Side-chain replacements in a minibinder against a hemerythrin HHE cation-binding protein

Target, from Gammaproteobacteria (possibly one domain of the protein): MSDILDRLHQDHLNMVQILNAIERELQRLEGHEAADLPLVHDALHYLTNYADLYHHPVEDRLFEHLERLERIDDATREQVVRLREEHQALYVKGKAFFDAIREVESEVAMERREFDHLARDYLDSQRQHLDFEEAIMFPLARRVLEADDWETLAGIDEIESDPLFGRLVHQEYERLKNAL

Starting binder, 71 residues: SSEMREFFFEYARRFRNEGSSVDSLLEIFLEFLFRTEEEFSDEDDDDIDDLRESVFYLFLFRLEVSLQQNQ

Structure prediction before any mutation:
Amino acid sequence: MSDILDRLHQDHLNMVQILNAIERELQRLEGHEAADLPLVHDALHYLTNYADLYHHPVEDRLFEHLERLERIDDATREQVVRLREEHQALYVKGKAFFDAIREVESEVAMERREFDHLARDYLDSQRQHLDFEEAIMFPLARRVLEADDWETLAGIDEIESDPLFGRLVHQEYERLKNAL
Amino acid sequence: SSEMREFFFEYARRFRNEGSSVDSLLEIFLEFLFRTEEEFSDEDDDDIDDLRESVFYLFLFRLEVSLQQNQ
């Protein structure tokens, strides 16, 4: 019935692995150990180039359709608006954290507290967002959308294959994949 | 409601921070169920049912993550 939601759910499981990899490196920095910043760079590159550019737009299209249905109430429409706003905020926060990684890699001076804030703010926001979608929005879509809706939505998940978790791992992510 | 939303996010944080194993996830979920029985009365029945359903789906997601990481 909903191959689209199954795909998006698998994306979330994959993204948690990436978020956990970033978390482990941040904890090493806190513990006075050398962190693998190139690994964090690749992990964040995946999140900002796959999740922000492919995964979120599929979700936006799905919930835009749901938002327009006459049979749902205004409280549900407000949750869709919130979901869309969270995607926009994650894009902004992800770019800020990604830029911070590049500055540190380029030996540009950056206050450690600022870097930690950007990193933790992004990780917390992304984890909270995944929880919201899995606990509330995906079950809502399964309950509200009917066969005709899913037929109309068919094909919105025909996007670029996952470059890290798909059948063929893209070269830029090989080191990250091995470290998962 | 605002109170239910705060409860959801409280337990979402606990699953993330304290739910490192299947056993710990189950313990957190059971504690959640116990607290909703104590802290909310009959007057909030539909909202409580919605909250319990949402936290149950969250528990399942965290359980799946935990099992995937251990395999």
């Amino acid at each position: 019935m909903s191959d689209i939601l199954d795909r998006l759910h698998q994306d979330h499981l994959n993204m948690v692995q990436i978020l956990n990899a970033i978390e482990r490196e941040l904890q090493r920095l806190e513990g006075h150990e050398a962190a693998d910043l190139p690994l964090v760079h690749d992990a964040l590159h995946y999140l900002t180039n796959y999740a922000d550019l492919y995964h979120h737009p599929v979700e936006d299209r799905l919930f835009e359709h749901l938002e327009r249905l006459e049979r749902i109430d205004d409280a549900t429409r407000e949750q869709v608006v919130r979901l869309r706003e969270e995607h926009q905020a994650l894009y902004v926060k992800g770019k800020a954290f990604f830029d911070a990684i590049r500055e540190v890699e380029s030996e540009v001076a950056m206050e450690r507290r600022e870097f930690d804030h950007l990193a933790r703010d992004y990780l917390d926001s992304q984890r909270q967002h995944l929880d919201f979608e899995e606990a509330i929005m995906f079950p809502l879509a399964r309950r509200v959308l009917e066969a005709d809706d899913w037929e109309t939505l068919a094909g919105i998940d025909e996007i670029e294959s996952d470059p890290l978790f798909g059948r063929l791992v893209h070269q830029e992510y090989e080191r990250l994949k091995n470290a998962l | 409601s605002s109170e239910m939303r705060e409860f959801f996010f409280e337990y979402a944080r606990r699953f993330r921070n304290e739910g490192s194993s299947v056993d710990s996830l189950l313990e957190i979920f059971l504690e959640f169920l116990f607290r909703t029985e104590e802290e909310f009365s009959d007057e909030d029945d539909d909202d409580i049912d919605d909250l319990r359903e949402s936290v149950f789906y969250l528990f399942l997601f965290r359980l799946e993550v935990s099992l995937q990481q251990n395999q």

The site is helical. It includes the target's hydrophobic L13, V16, A135, I136 and P139, alongside charged residues such as R127, D131, E134 and R143. The binder faces it with helices 1 and 3.

All structures and binding outcomes here come from computation, not measurement. Each candidate carries replacements in the binder and is compared with the parent, the best design so far.

1. E to D at position 53, F to Y at 61 and V to D at 65 greatly reduce predicted binding. The shorter D53 loses the salt bridge to target R143, and Y61 trades target H12 for L130. D65 puts a charge where valine packed against target V16, probably a poor match.

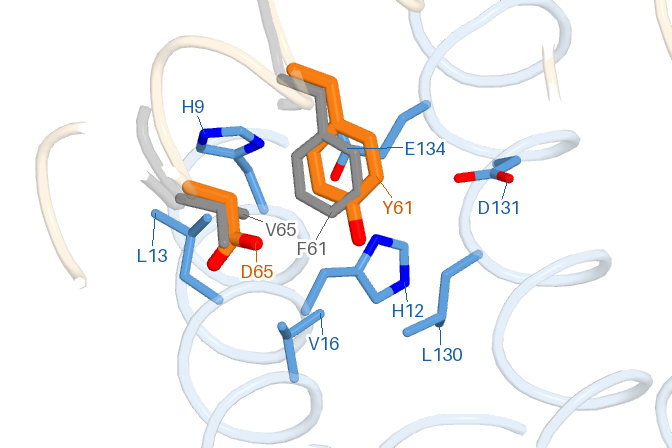
Replacements at 61 and 65 near target L13, V16 and E134, with old side chains gray, new ones orange and target residues blue. Only one of the repeated predictions is pictured each time, with dashes for its possible hydrogen bonds; only those that persist from model to model count as bonds in the text.

2. With A to R at position 12, F to K at 61 and E to L at 64, predicted binding falls sharply. No reliable pose emerges. The candidate gives up both the ring against target H12, L13 and E134 and the carboxylate that hydrogen-bonds to target H9.

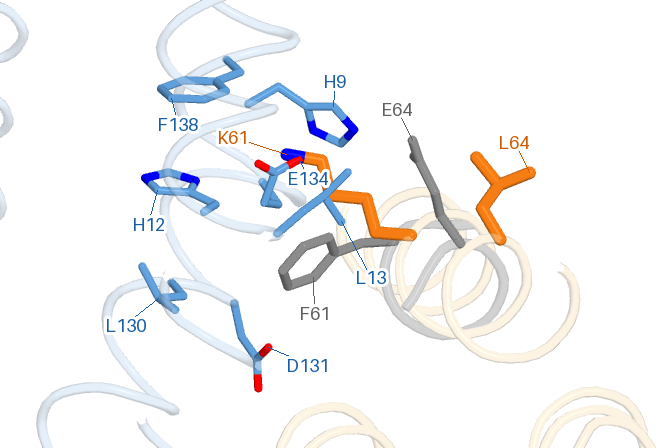
K61 and L64, overlaid on the parent's pose, near target H9, H12 and L13.

3. F to S at position 8, Y to H at 57, F to I at 61 and Q to R at 68 leave predicted binding much reduced. The binder's placement is uncertain. Two phenyl rings that covered hydrophobic target surface disappear together, a plausible cause.

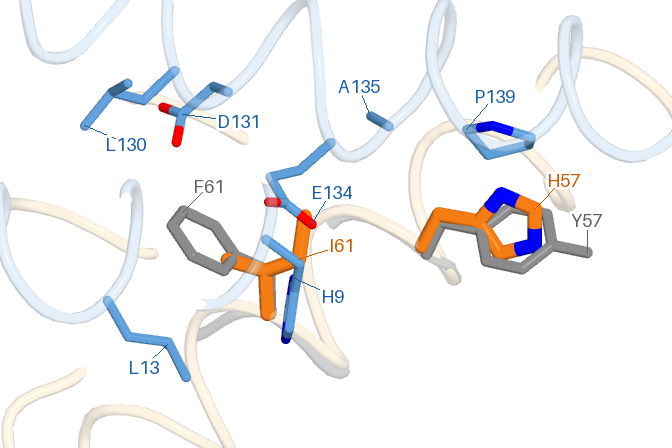
I61 and H57, overlaid on the parent's pose, near target L13, E134 and P139.

4. N to M at position 17, F to W at 61 and Q to E at 69 improve predicted binding. The larger indole keeps phenylalanine's partners, adds target H9, V16 and D131, and hydrogen-bonds to D131. E69 hydrogen-bonds to target N20, while M17 makes no lasting contact. Tryptophan looks the likeliest contributor, though it is not tested alone. All three replacements carry forward.

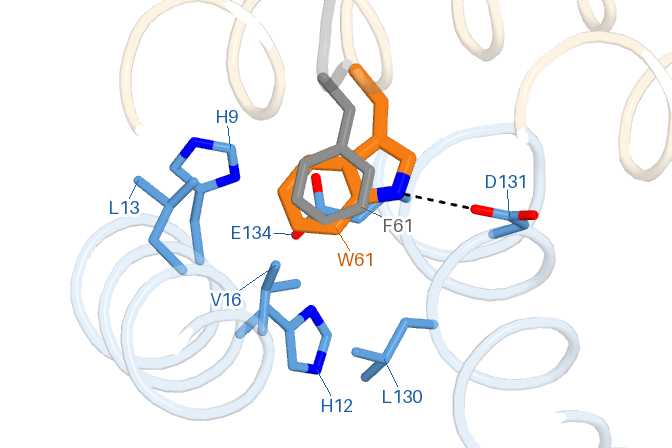
F to W at 61 among target H9, H12, L13, V16 and D131.

5. F to Y at position 8, L to K at 58 and R to Y at 62 bring a large drop in predicted binding. Y8 only grazes target A135 and I136, whose nonpolar side chains offer a hydroxyl little. K58 loses contact with target D131, and Y62 exchanges a salt bridge to that aspartate for a hydrogen bond and packing.

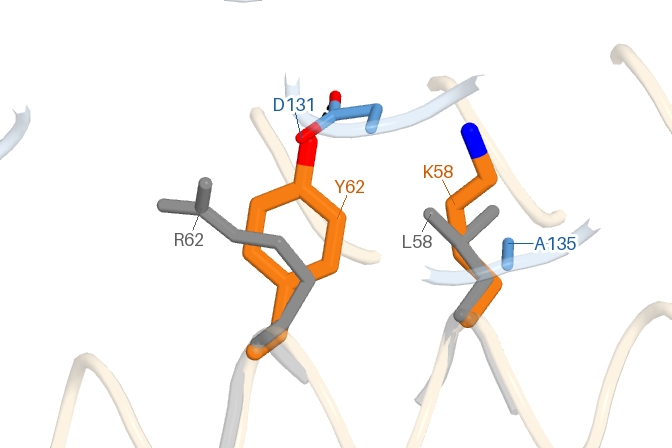
K58 and Y62 beside target D131 and A135.

6. Under F to L at position 8, A to N at 12, L to H at 58 and E to L at 69, predicted binding is greatly reduced. L8 hardly reaches target I136, N12 and H58 lose packing on target D131, and L69 cannot hydrogen-bond to target N20. A new salt bridge from binder D50 to target R143 does not compensate.

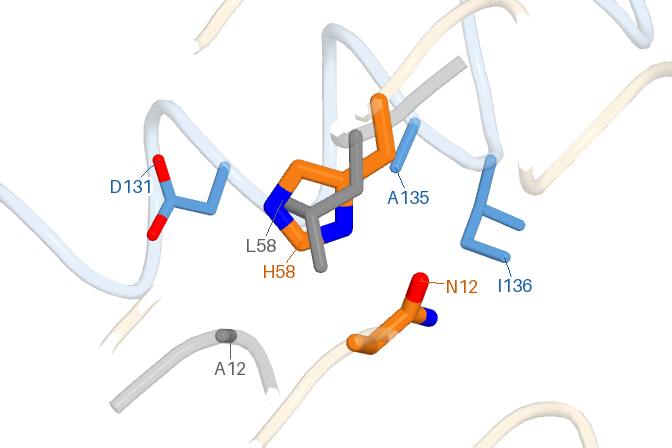
H58 and N12 near target D131, A135 and I136.

7. R to Y at position 16, W to N at 61, V to W at 65 and E to Y at 69 cut predicted binding severely. No dependable complex is modelled. Asparagine is probably too small and polar to fill the indole's place, and R16's salt bridge to target D131 is sacrificed too.

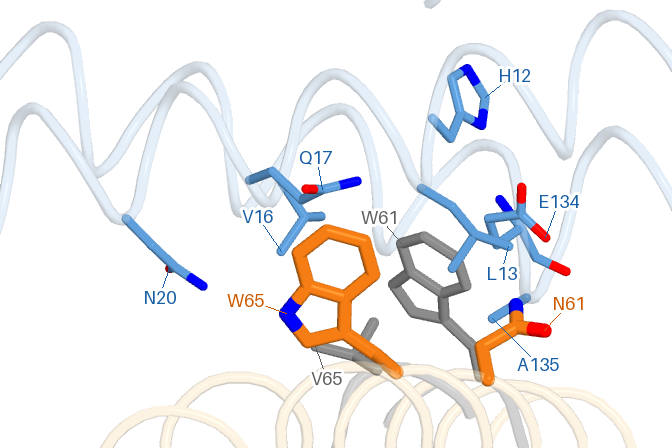
N61 and W65, overlaid on the parent's pose, near target H12, L13 and V16.

8. F to I at position 8, E to H at 53 and Q to T at 68 reduce predicted binding. Isoleucine, though hydrophobic, merely brushes target I136. H53 loses the salt bridge to target R143, and the shorter T68 gives up glutamine's hydrogen bond to the backbone of target L13.

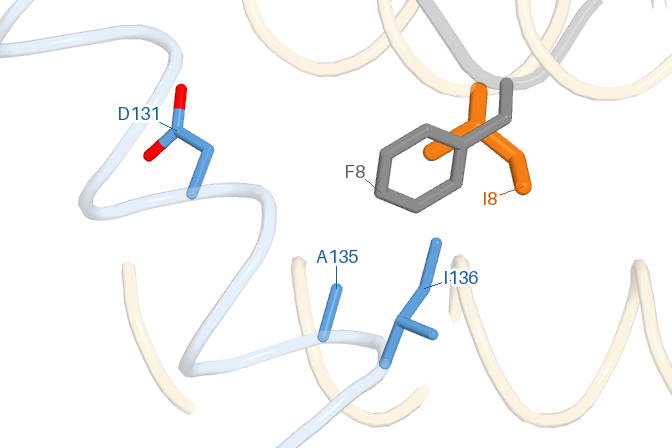
F to I at 8 near target A135 and I136.

9. After A to L at position 12, Y to I at 57, Q to E at 68 and E to Q at 69, predicted binding is far lower. L12 adds packing on target Q128, and I57 still meets target A135 and P139. The damage may be polar: positions 68 and 69 lose their hydrogen bonds, E53 loses its salt bridge, and binder R16 switches from target D131 to D124.

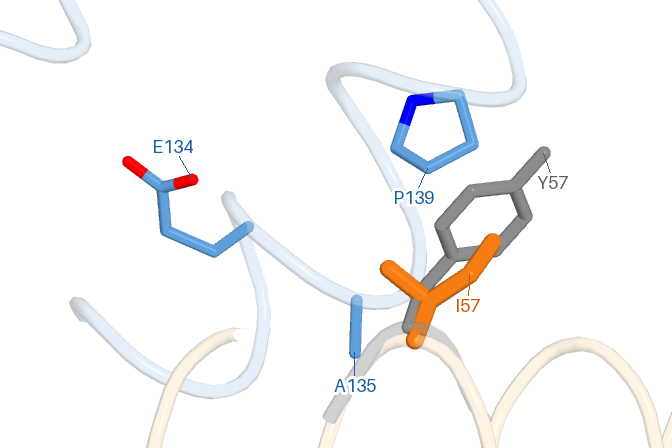
Y to I at 57 near target A135 and P139.

10. With E to D at position 53, V to A at 55, Y to H at 57 and Q to R at 68, predicted binding is improved. Here D53 keeps the salt bridge to target R143, unlike in candidate 1. H57 preserves packing on target A135 and P139, R68 rests against target L13 without glutamine's hydrogen bond, and A55 makes no stable contact. Binder R5 gains a salt bridge to target E86, while V65 loosens from target V16. These contacts single out no cause. This candidate becomes the parent.

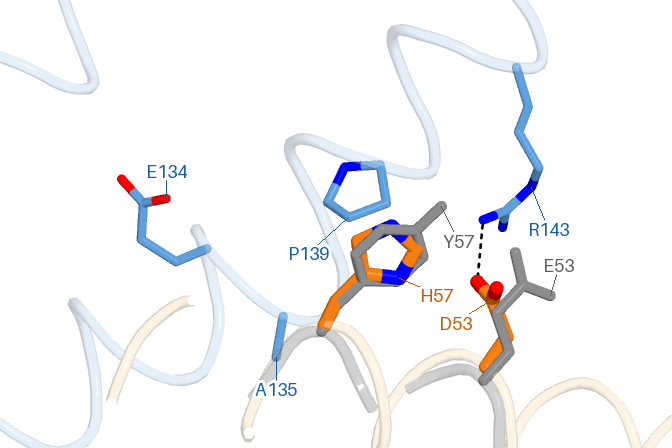
H57 and D53 near target A135, P139 and R143.

11. S to A at position 54, F to Y at 56 and V to I at 65 leave predicted binding essentially unchanged. A54 packs against target I136 and I65 against target V16, while position 56 stays out of contact. The extra hydrophobic packing brings no evident gain, so the parent stays.

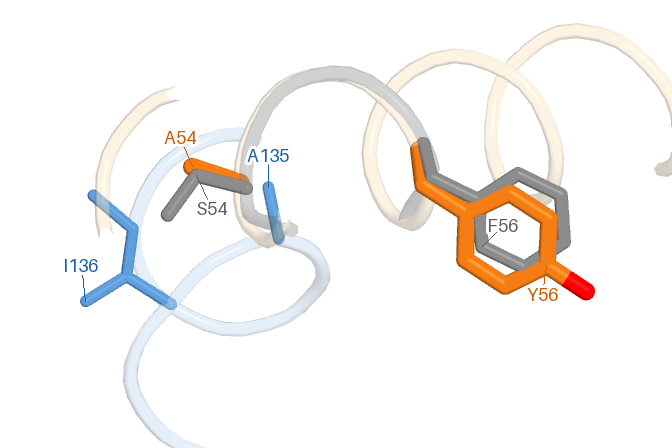
A54 and Y56 with target A135 and I136.

12. F to L at position 9, S to A at 54 and L to G at 58 sharply reduce predicted binding. L9 loses the ring's contacts with target Q128 and F132. Glycine removes the side chain lying on target D131 and A135 and may destabilize helix 3. Since A54 is tolerated in candidate 11, the other two replacements are likelier causes.

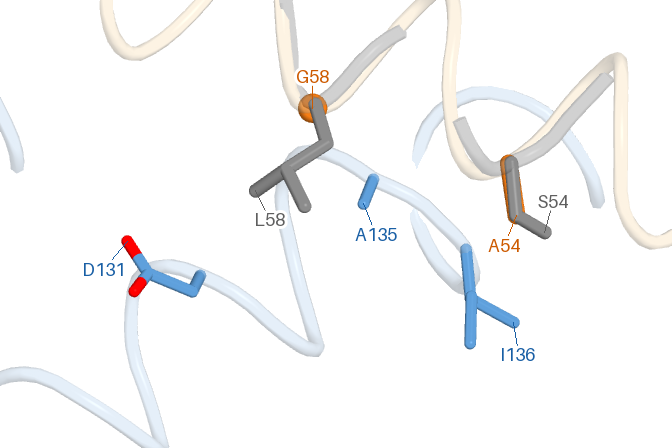
A54 and G58 near target D131, A135 and I136.

13. For R to S at position 5, F to R at 8 and R to Q at 16, the loss in predicted binding is large. S5 drops the hydrogen bond to target Q79 and the salt bridge to target E86. R8 scarcely meets target I136, and neutral Q16 cannot form a salt bridge with target D131. Binder F9 and A12 also lose their packing, suggesting that helix 1 disengages.

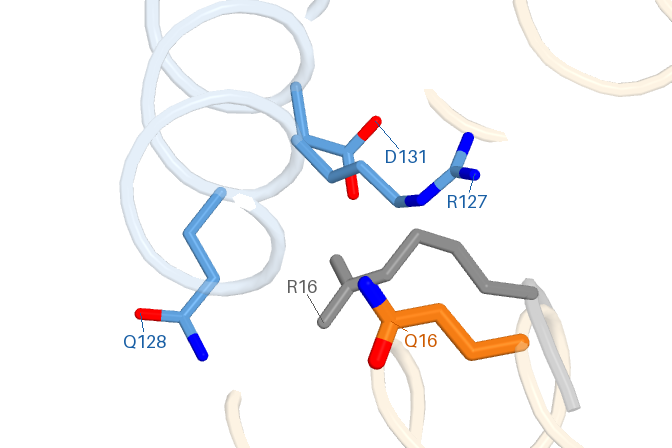
R to Q at 16 near target R127, Q128 and D131.

14. V to A at position 22, S to A at 54 and S to H at 66 make no appreciable difference to predicted binding. Position 22, in helix 2, and position 66 have no persistent target contacts before or after. A54 again packs on target I136 without apparent benefit. The parent is kept.

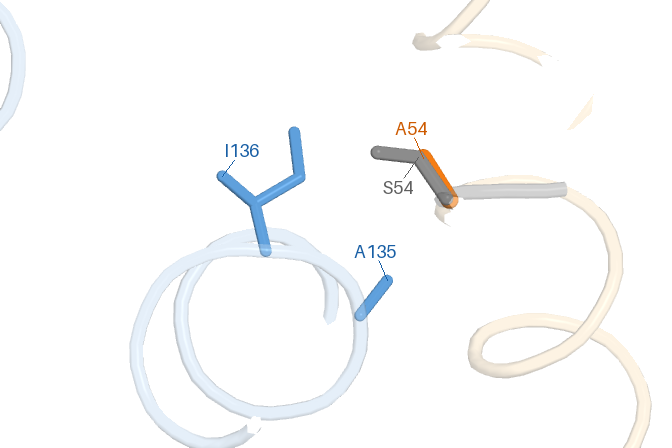
S to A at 54 beside target A135 and I136.

15. R to W at position 16, D to W at 53, S to I at 54 and E to L at 64 greatly lower predicted binding. All four new side chains pack on the target, and W16 hydrogen-bonds to target D131. However, the salt bridges from binder positions 16, 53 and 62 vanish, as does the hydrogen bond to target H9. Bulk apparently cannot substitute for these polar pairings.

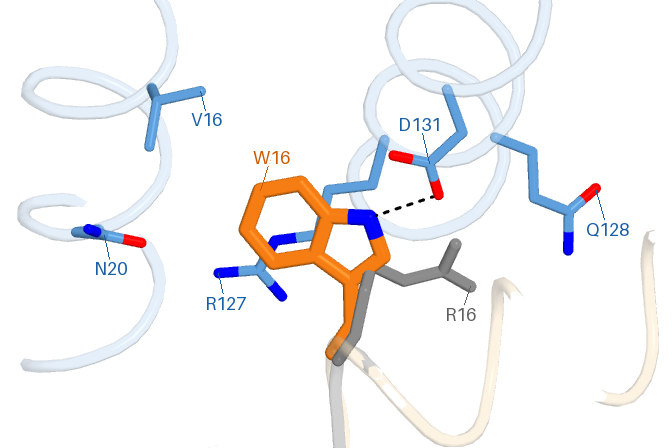
R to W at 16 near target V16, R127 and D131.

16. With L to R at position 58, W to A at 61, R to K at 62 and E to A at 64, predicted binding drops steeply. The pose cannot be trusted. Helix 3 loses its broadest contact, the indole, along with E64's hydrogen-bonding group, which probably leaves little to anchor it.

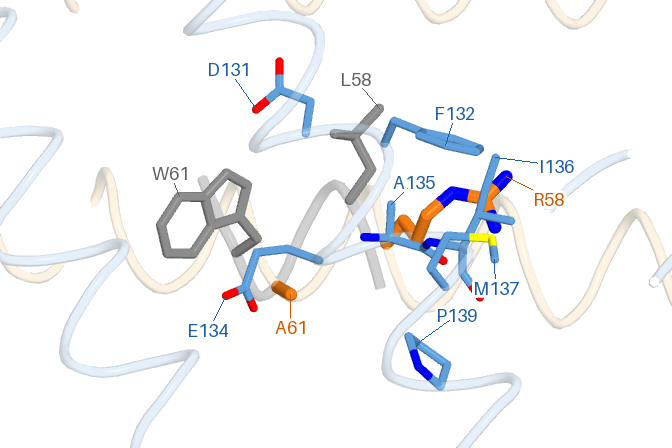
A61 and R58, overlaid on the parent's pose, near target D131, E134 and A135.

17. R to M at position 5, F to D at 8, A to S at 12 and R to P at 16 leave predicted binding far weaker. D8 forms a salt bridge with target R82 but abandons target A135 and I136. M5 and P16 lose the arginines' contacts, and S12 only skims target D131. Proline may also distort helix 1.

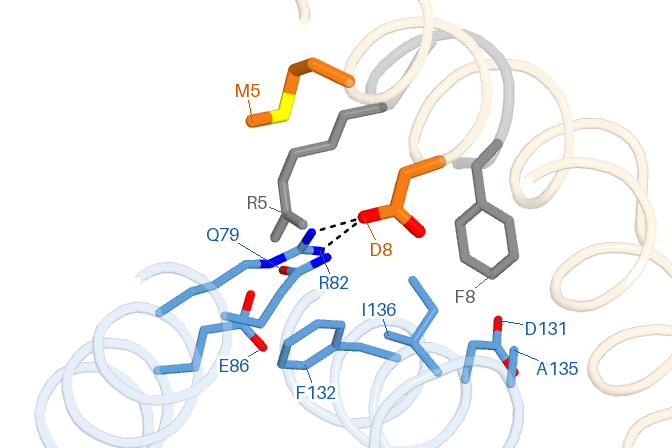
M5 and D8 near target R82, E86, A135 and I136.

18. D to S at position 53, L to V at 58 and E to L at 69 strongly reduce predicted binding. V58 retains leucine's partners, so the cost may lie elsewhere. S53 loses target R143, L69 swaps its hydrogen bond to target N20 for packing on target V16 and Q17, and binder R5 loses its salt bridge to target E86.

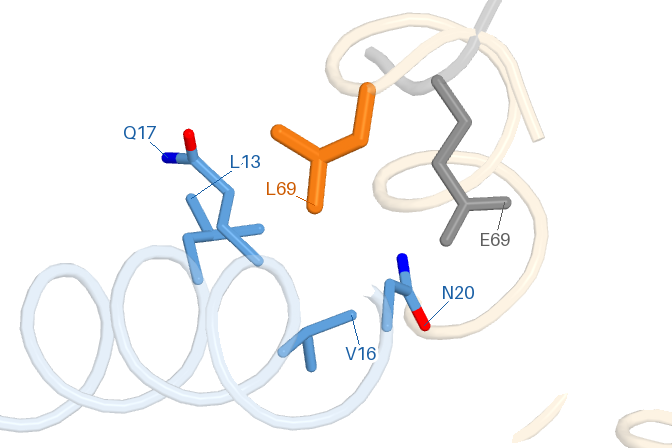
E to L at 69 near target V16, Q17 and N20.

Candidate 10 is the best design overall, with a confidently modelled interface and better predicted binding than the start. It combines M17, W61 and E69 with D53, A55, H57 and R68.

Final sequence: SSEMREFFFEYARRFRMEGSSVDSLLEIFLEFLFRTEEEFSDEDDDDIDDLRDSAFHLFLWRLEVSLRENQ

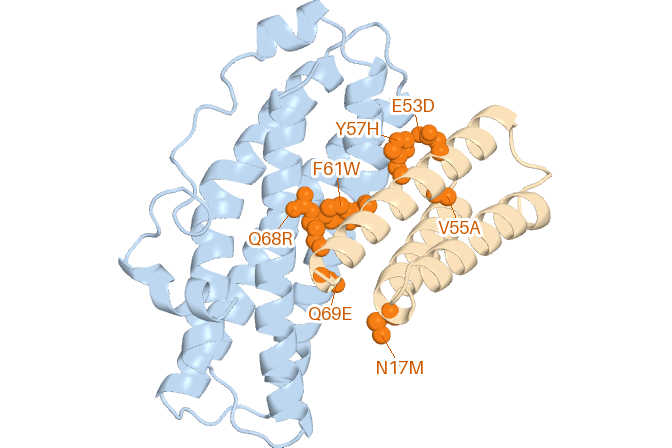
The final complex, with the target pale blue, the binder pale orange and side chains that differ from the start as orange spheres.

Because replacements come in groups, individual preferences are inferences. The predictions favor a large aromatic at binder position 61, best of all tryptophan, spanning target H9, H12, L13, V16, D131 and E134. They also favor F8 against target A135 and I136, F9 against Q128 and F132, a small A12 and a hydrophobic L58 beside D131, and histidine or tyrosine at 57 against P139.

Around this packing, they favor matched polar partners: binder R16 and R62 for target D131, R5 for target Q79 and E86, an acid at 53 for target R143, and glutamates at 64 and 69 for target H9 and N20. Positions 22, 54, 56 and 66 tolerate some change without gain. The predictions argue against shrinking the aromatic anchors, putting charge against hydrophobic patches, introducing glycine or proline into the contacting helices, and trading salt bridges or hydrogen bonds for hydrophobic bulk.